Client: What is the target, and where does the binder sit on it?

Consultant: It is a polymerase beta nucleotidyltransferase domain-containing protein from Sulfolobaceae, or possibly one domain of it. The site consists mainly of helices and loops near its C-terminus. All structures and binding outcomes here come from computation rather than experiment.

Client: The target sequence is: MSVTHDIPFEEREKILEEVKRLFFEKKDILLATVYGGFIQSKVFRDIDIGIYTGYKVSWRDSWLYADNLNDEIEKLTGIRGDVRFIEYAPVKFKIIMLRGKLLFEKEWGLRAILYASYLEDYMDIETITLLRNY

The starting 92-residue minibinder is: MEEERVNFDGLTKRELARFLLGVLLALEFGPDYVDPELRAAIEAAARRMLRAVKETDDPPAALRREVEGFSEEEKEVFRILLRRYRRVRRAR

Structure prediction before any mutation:
């Protein structure tokens, strides 16, 4: 079975526009990012997406919600999705997802506010540098 | 009347510094902001406010003094982002 893809970055942008439309139509998704190999590597296996719902989708329901979105991505694009909830991820992973390419935020500044909010729980050199430089 | 005010009450020095970092990041990482003059004004204000927060024992008062000189457009940006910051904190 096909495990890896090698698609030019220009075509990946067209794919992301389709995924953006799909996810934007979901009323509970306030923000979505793409990260990982799809945006960084010549070859990749899936489309890694972080979503934020503001806890409108509960932790208990999150597995099925993400799994359904993975199926919709694959149907739309032919590429396996790997959707994860930002609010339920370990803090290191929240930061990775929020540093990704922004697909959309339904409220201007939401990504930045989330990122700044989670930095208190995650102490890294970038956070220290940002605070010292302001 | 209260819509005109940017309300910093109840936030600690660290929380206000994190909020102001969030403002600066919103300008840097967000979609293109169409009004470059407003963007520049917000950036300069957030930098002054972040410095003021670090140097004072009463951050809300120092920030209120900075806001006194803001245009209505500047105040609105800070009100919106502060409201989002408070909601995100509460939901955690």
């Amino acid at each position: 079975m096909s495990v890896t893809h090698d698609i030019p970055f220009e075509e990946r942008e067209k794919i992301l526009e389709e995924v953006k439309r799909l996810f934007f139509e979901k009323k509970d998704i306030l923000l979505a990012t793409v990260y990982g190999g799809f945006i960084q590597s010549k070859v990749f296996r899936d489309i890694d997406i972080g979503i934020y719902t503001g806890y409108k989708v509960s932790w208990r329901d999150s597995w099925l919600y993400a799994d359904n979105l993975n199926d919709e991505i694959e149907k739309l694009t032919g590429i396996r999705g790997d959707v994860r909830f930002i609010e339920y991820a370990p803090v290191k992973f929240k930061i990775i997802m929020l540093r990704g390419k922004l697909l959309f935020e339904k409220e201007w500044g939401l990504r930045a506010i989330l990122y700044a909010s989670y930095l208190e729980d995650y102490m890294d050199i970038e956070t220290i540098t940002l605070l010292r430089n302001y | 009347m209260e819509e005109e005010r940017v309300n910093f009450d109840g936030l600690t020095k660290r929380e206000l510094a994190r909020f102001l970092l969030g403002v600066l990041l919103a300008l840097e990482f967000g979609p293109d902001y169409v009004d470059p003059e407003l963007r520049a004004a917000i950036e300069a204000a957030a930098r002054r406010m972040l410095r003021a927060v670090k140097e004072t024992d009463d951050p809300p008062a120092a920030l209120r003094r900075e806001v006194e000189g803001f245009s209505e457009e500047e105040k609105e940006v800070f009100r919106i982002l502060l409201r989002r910051y408070r909601r995100v904190r509460r939901a955690r």

Which way does binding move with R84W and V88E?

Consultant: Sharply downward, in the prediction. On binder helix 4, Arg84 forms a salt bridge with target Glu107 and a hydrogen bond to the backbone of target Trp108, while Val88 rests against target Ile113 and Leu114. The mutant cannot be placed reliably. Losing those bonds or putting a charge beside hydrophobic residues could be responsible. The starting design remains the incumbent, the best so far.

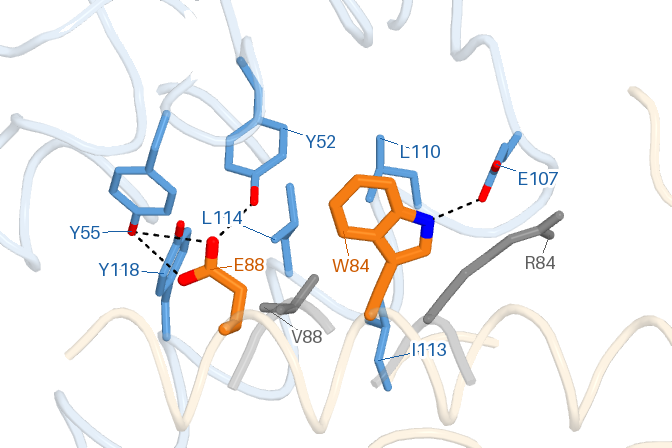
R84W and V88E near target Glu107, Ile113 and Leu114, with old side chains gray, new ones orange and target residues blue. These views use one predicted model apiece and draw its polar contacts as dashes; the description keeps to bonds found in a majority of the models.

Client: Would E28A with L81S be worth keeping?

Consultant: No, predicted binding falls steeply. Binder Glu28, on helix 1, only grazes target Tyr134, but Leu81, on helix 4, lies against target Trp108, Gly109 and Ile113. No dependable pose emerges. A small, polar serine probably covers that patch poorly, though the edits are not separated.

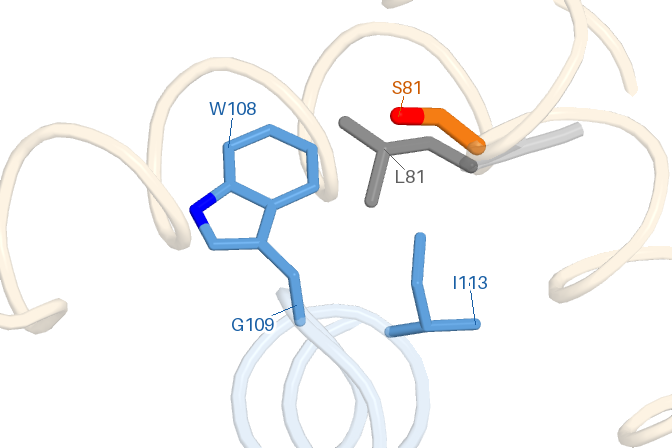
L81S beside target Trp108, Gly109 and Ile113.

Client: Is R87H a gain, a loss or neutral?

Consultant: A predicted loss. Binder Arg87, on helix 4, pairs with target Glu107. Histidine is shorter and mostly uncharged, so it may fail to supply an attraction this incumbent relies on, but the mutant's placement is uncertain.

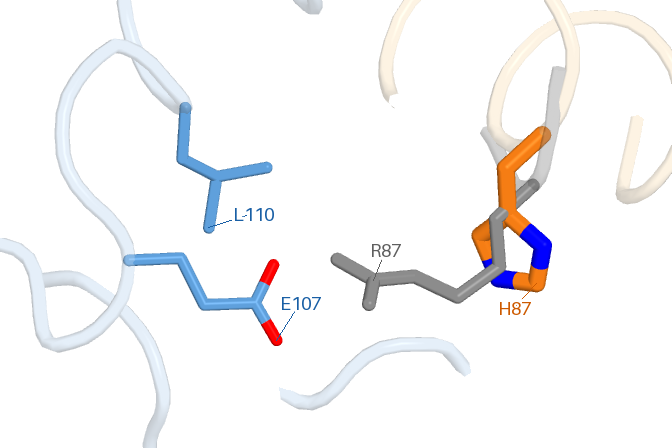
R87H near target Glu107 and Leu110.

Client: Do L24Y and R84S disrupt association?

Consultant: Yes, modelled association weakens. Binder Leu24, on helix 1, touches target Tyr134, whereas tyrosine finds no stable partner. Binder Ser84 hydrogen-bonds to target Glu107 but gives up the salt bridge and backbone bond. Elsewhere, the binder gains contacts with target Ala116 and Arg111 and loses some with Ile113 and Ser117, so the blame is hard to assign.

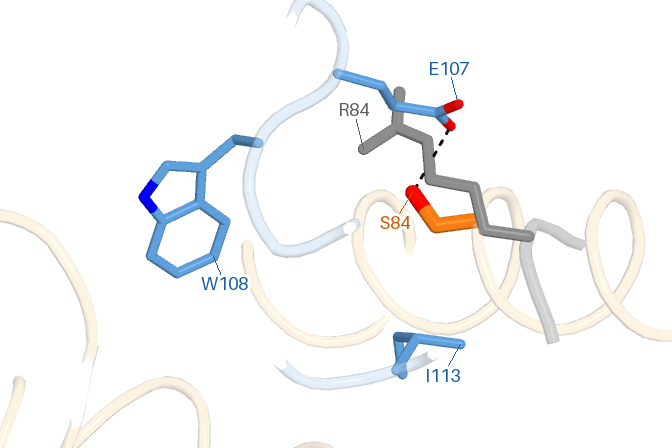
R84S with target Glu107, Trp108 and Ile113.

Client: Where does binding go with G22E and L50W?

Consultant: Far down, by the computation. Binder Gly22, on helix 1, skims target Ala112, Ile113 and Ala116, and Leu50, on helix 2, meets target Tyr134. The mutant has no trustworthy pose. Either larger side chain might crowd the interface, and glutamate would also bring charge to a nonpolar surface.

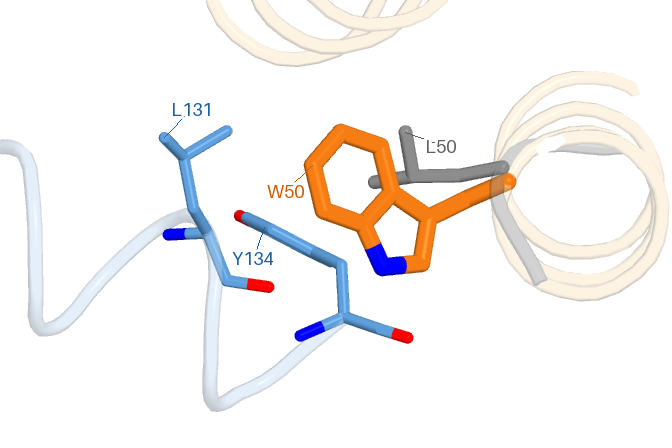
L50W near target Leu131 and Tyr134, with the mutant laid onto the incumbent's pose.

Client: Would R84D be worth adopting?

Consultant: No, binding is expected to decline greatly. Aspartate replaces the binder arginine that engages target Glu107 and Trp108. Repulsion from Glu107 is a plausible cause, although no reliable structure is available to show it.

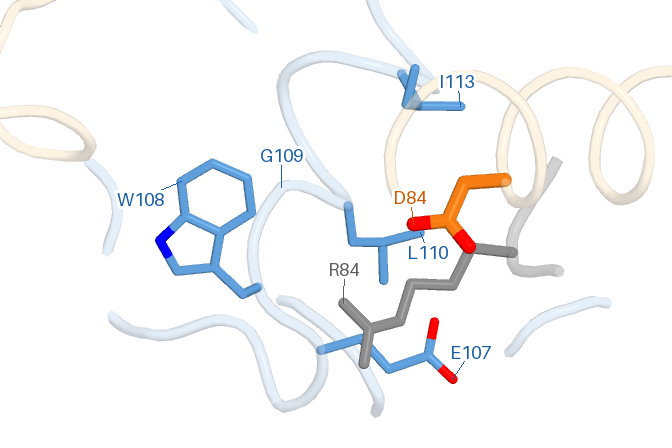
R84D beside target Glu107, Trp108 and Leu110.

Client: How would you label R18H with K54I?

Consultant: A predicted gain. On binder helix 1, Arg18 touches target Glu120, while His18 also reaches target Ala116 and Leu119. On helix 2, Lys54 hydrogen-bonds to the backbone of target Leu131, and Ile54 has no lasting contact in this model. Binder Arg14 adds a bond to the backbone of target Glu120, and binder Leu21 meets target Ala116. Helix 1 may sit more snugly, though either edit could cause that. Both enter the incumbent.

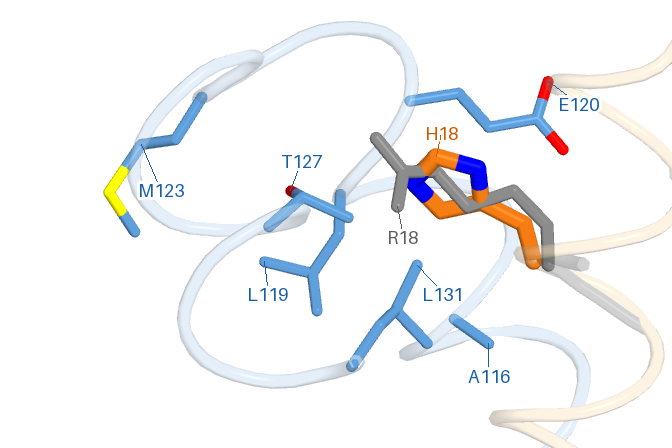
R18H with target Ala116, Leu119 and Glu120.

Client: Do L25Y and Y33R interfere with association?

Consultant: No, they promote it in the prediction. Binder Leu25, on helix 1, contacts target Ala112 and Tyr115, and the larger tyrosine extends that coverage to Ala116 and Leu119. In a binder loop, Tyr33 has no consistent contact in the incumbent, while Arg33 lies against target Trp108. Arginine often suits aromatic faces, so both edits may contribute. Both are carried forward.

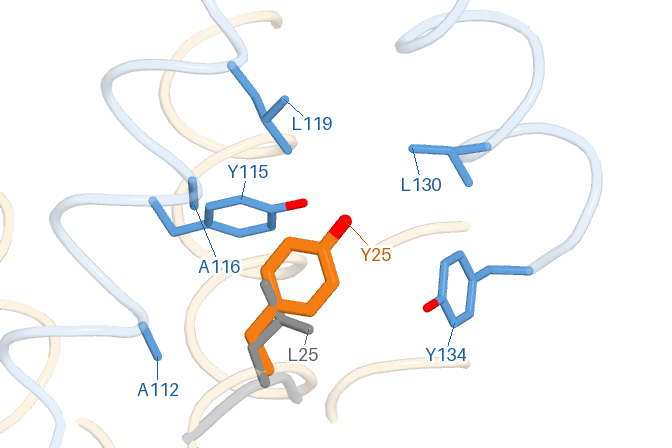
L25Y among target Ala112, Tyr115, Ala116 and Leu119.

Client: Which direction does binding take with R84I?

Consultant: Upward, as modelled. Binder Arg84 surrenders its salt bridge and backbone bond, but isoleucine nestles against target Glu107, Gly109, Leu110 and Ile113. Compact hydrophobic packing apparently more than repays those bonds, something serine and aspartate could hardly offer. Binder His18 also gains a hydrogen bond to target Glu120, while a few other contacts lapse. This mutant becomes the incumbent.

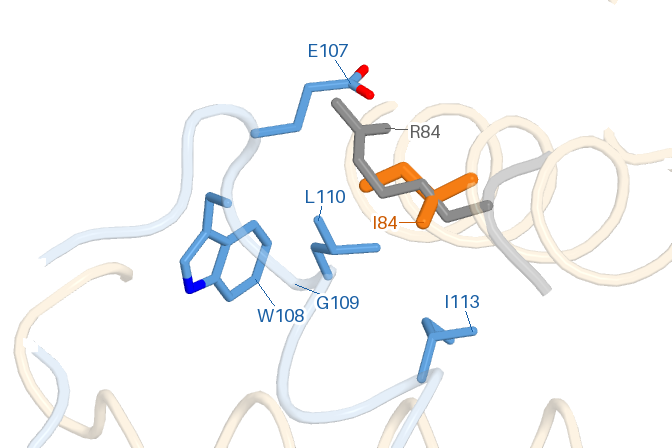
R84I beside target Glu107, Gly109, Leu110 and Ile113.

Client: Would L81F deserve a place?

Consultant: No, predicted binding declines. Binder Leu81 now contacts target Trp108, and phenylalanine adds Gly109. However, binder Ala26 loses target Trp108, and binder His18 loses its hydrogen bond to target Glu120. In these surroundings, the ring may fit only by displacing helix 1.

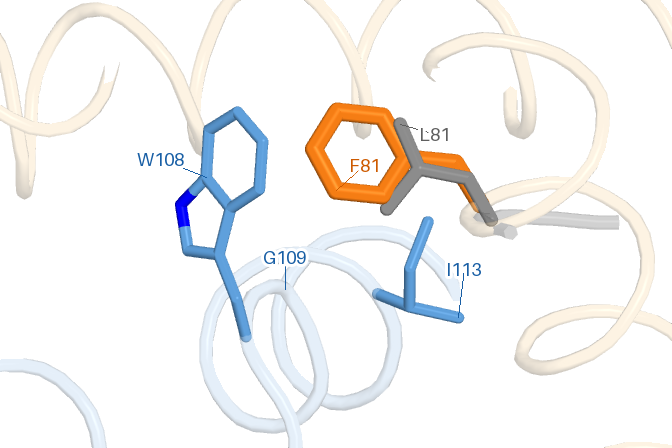
L81F near target Trp108, Gly109 and Ile113.

Client: Gain, loss or neutral for R51V with L81Y?

Consultant: A large computed loss. Binder Arg51, on helix 2, brushes target Tyr134, and binder Leu81 leans on target Trp108. The mutant settles into no credible arrangement. Tyrosine's bulk and hydroxyl may be hard to accommodate, but removing the arginine could matter too.

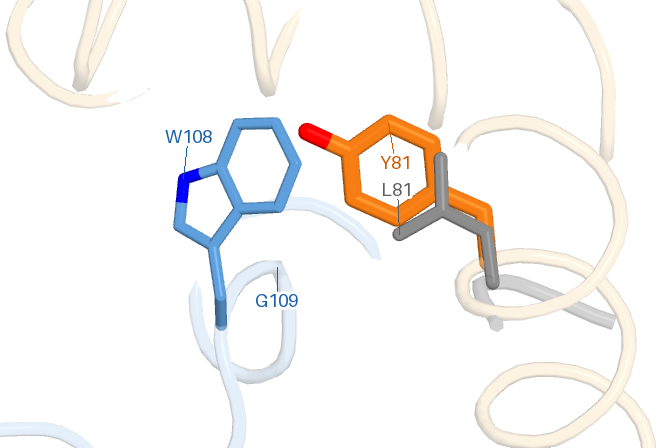
L81Y beside target Trp108 and Gly109.

Client: Does A26P disrupt association?

Consultant: Yes, severely, according to the model. Binder Ala26 touches target Trp108, and proline holds no steady contact. Binder His18 and Leu21 now meet target Ile125, while binder Tyr25 loses target Leu119. Proline lacks the backbone hydrogen a helix needs, so it probably distorts helix 1.

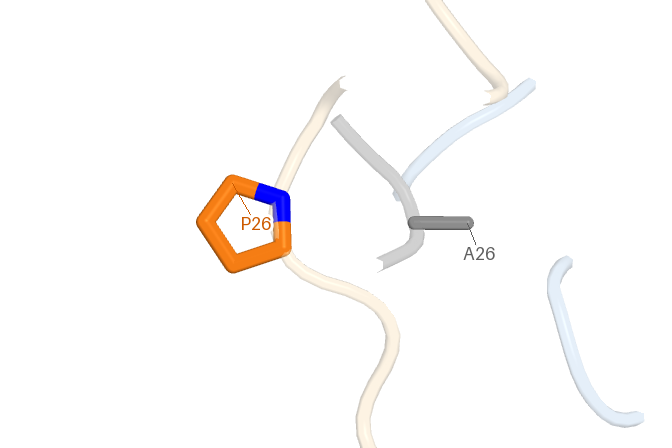
A26P with the old binder laid onto the new pose, and no target residue near enough to draw.

Client: Which way does Y25W move binding?

Consultant: Downward, in the prediction. Either binder ring covers target Ala112, Tyr115, Ala116 and Leu119. Some contacts appear elsewhere, while binder His18 loses its bond to target Glu120 and binder Ile84 leaves target Gly109. These exchanges do not clearly explain the decline.

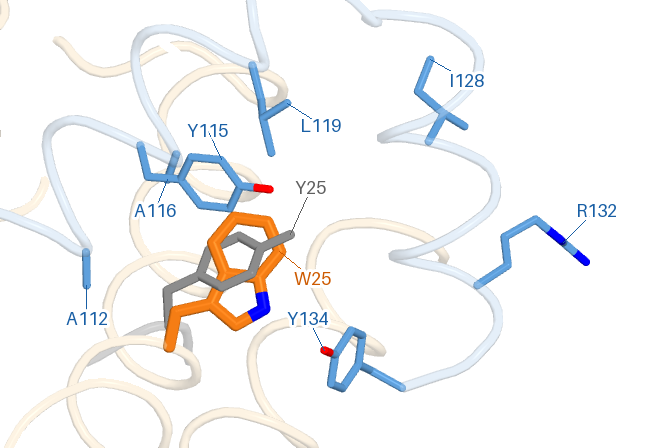
Y25W among target Ala112, Tyr115, Ala116 and Leu119.

Client: Would L81F together with Y85V be worth keeping?

Consultant: Yes, predicted binding improves. Where binder Leu81 touches only target Trp108, Phe81 now spans target Trp108, Gly109 and Ile113. One turn along helix 4, binder Val85 retains tyrosine's contact with Ile113. Binder Ala91 picks up target Gly54, though some other contacts disappear. Since L81F alone harms the same incumbent, Y85V makes the difference, perhaps by leaving room for the ring. Its effect alone is unknown. Both edits join the incumbent.

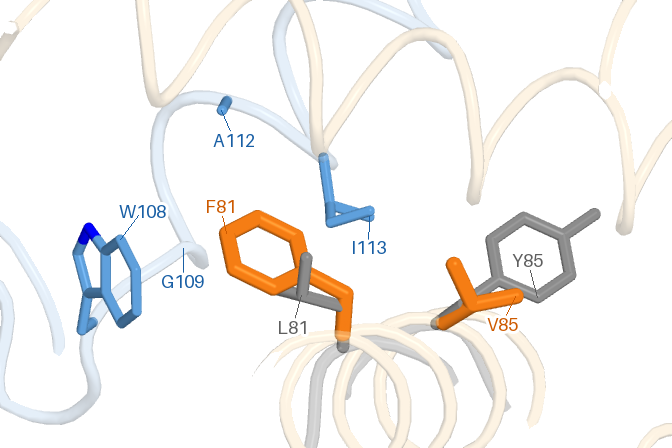
L81F and Y85V with target Trp108, Gly109 and Ile113.

Client: How would you classify V34Y with I54H?

Consultant: As a modelled loss. In the binder loop, Val34 scarcely reaches target Trp108, and tyrosine makes fuller contact. Binder Ile54, which by now rests on target Leu131 and Arg132, becomes a histidine that hydrogen-bonds to target Thr129. The lost packing may outweigh both additions, but neither edit is isolated.

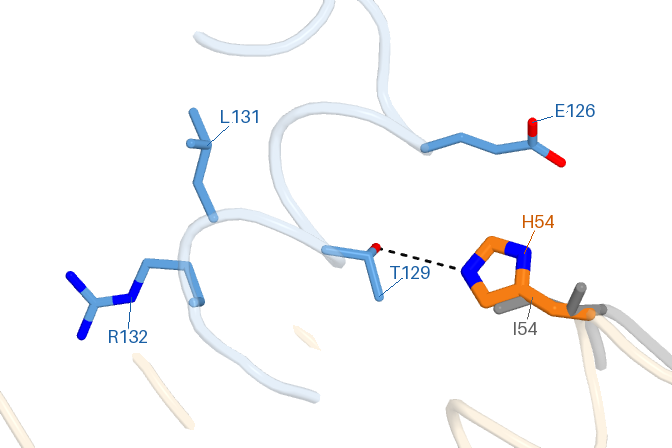
I54H near target Thr129, Leu131 and Arg132.

Client: Do R33W and R47W disturb association?

Consultant: Yes, it is predicted to suffer badly. Binder Trp33 keeps arginine's contact with target Trp108. On helix 2, Arg47 lies along target Tyr134, whereas Trp47 moves to target Arg132 and Asn133, and binder Arg51 loses its hydrogen bond to the Tyr134 backbone. A looser hold on the target's tail is a possible cause, though either edit may be costly.

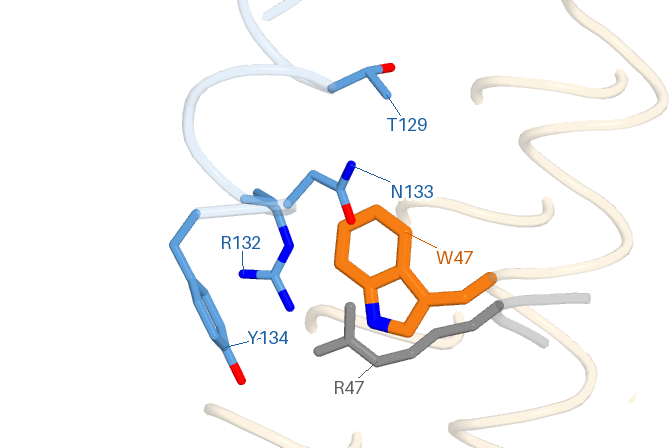
R47W beside target Arg132, Asn133 and Tyr134.

Client: Where does binding move with I84R and R87E?

Consultant: Nowhere much; the prediction stays about flat. Binder Arg84 keeps isoleucine's packing partners and restores the bonds to target Glu107 and the Trp108 backbone. Binder Glu87 loses arginine's salt bridge to Glu107 and finds no regular partner. The effects may cancel, and the incumbent stays.

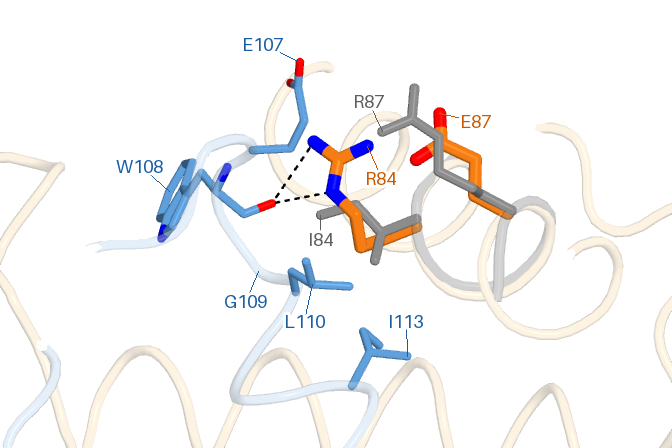
I84R and R87E near target Glu107, Trp108, Leu110 and Ile113.

Client: Which design is best overall?

Consultant: The one carrying R18H, L25Y, Y33R, K54I, L81F, R84I and Y85V. It is predicted to bind far better than the start, with a confidently modelled interface.

Its sequence is: MEEERVNFDGLTKRELAHFLLGVLYALEFGPDRVDPELRAAIEAAARRMLRAVIETDDPPAALRREVEGFSEEEKEVFRIFLRIVRRVRRAR

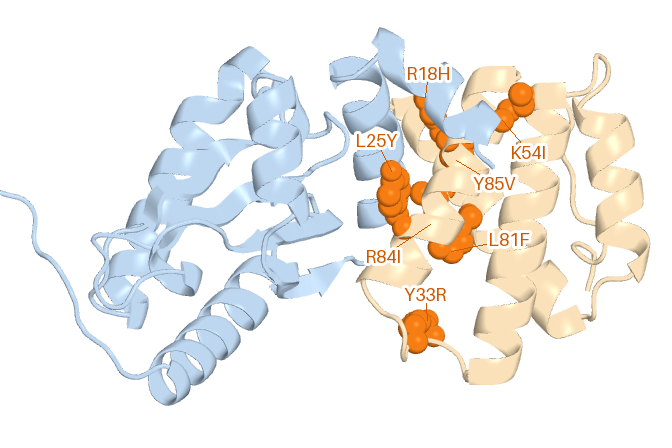
The whole final complex, with the target pale blue, the binder pale orange and side chains that differ from the start as orange spheres.

Client: What does this target want from a binder?

Consultant: The predictions favor well-fitted hydrophobic packing from target Trp108 to Leu119, flanked by charged partners. On binder helix 1, that means Tyr25 rather than tryptophan across target Tyr115, Ala116 and Leu119, with binder Phe29 alongside. Binder Arg14 and His18 supply a positive charge and a hydrogen bond for target Glu120, and Arg33 in the loop meets target Trp108.

On helix 4, they favor a compact hydrophobe such as Ile84, Phe81 when paired with the small Val85, and nonpolar Val88. Nearby, binder Arg83 and Arg87 complement target Glu107. On helix 2, Arg47 and Arg51 hold target Tyr134, while aliphatic Leu50 and Ile54 cover target Leu131. Several of these preferences rest only on contacts or paired edits.

The predictions argue against proline at binder position 26, aspartate at 84, histidine at 87, and Phe81 alongside Tyr85. Less certainly, because the edits come in pairs, they discourage glutamate at 22 or 88, serine or tyrosine at 81, and tryptophan at 47, 50 or 84.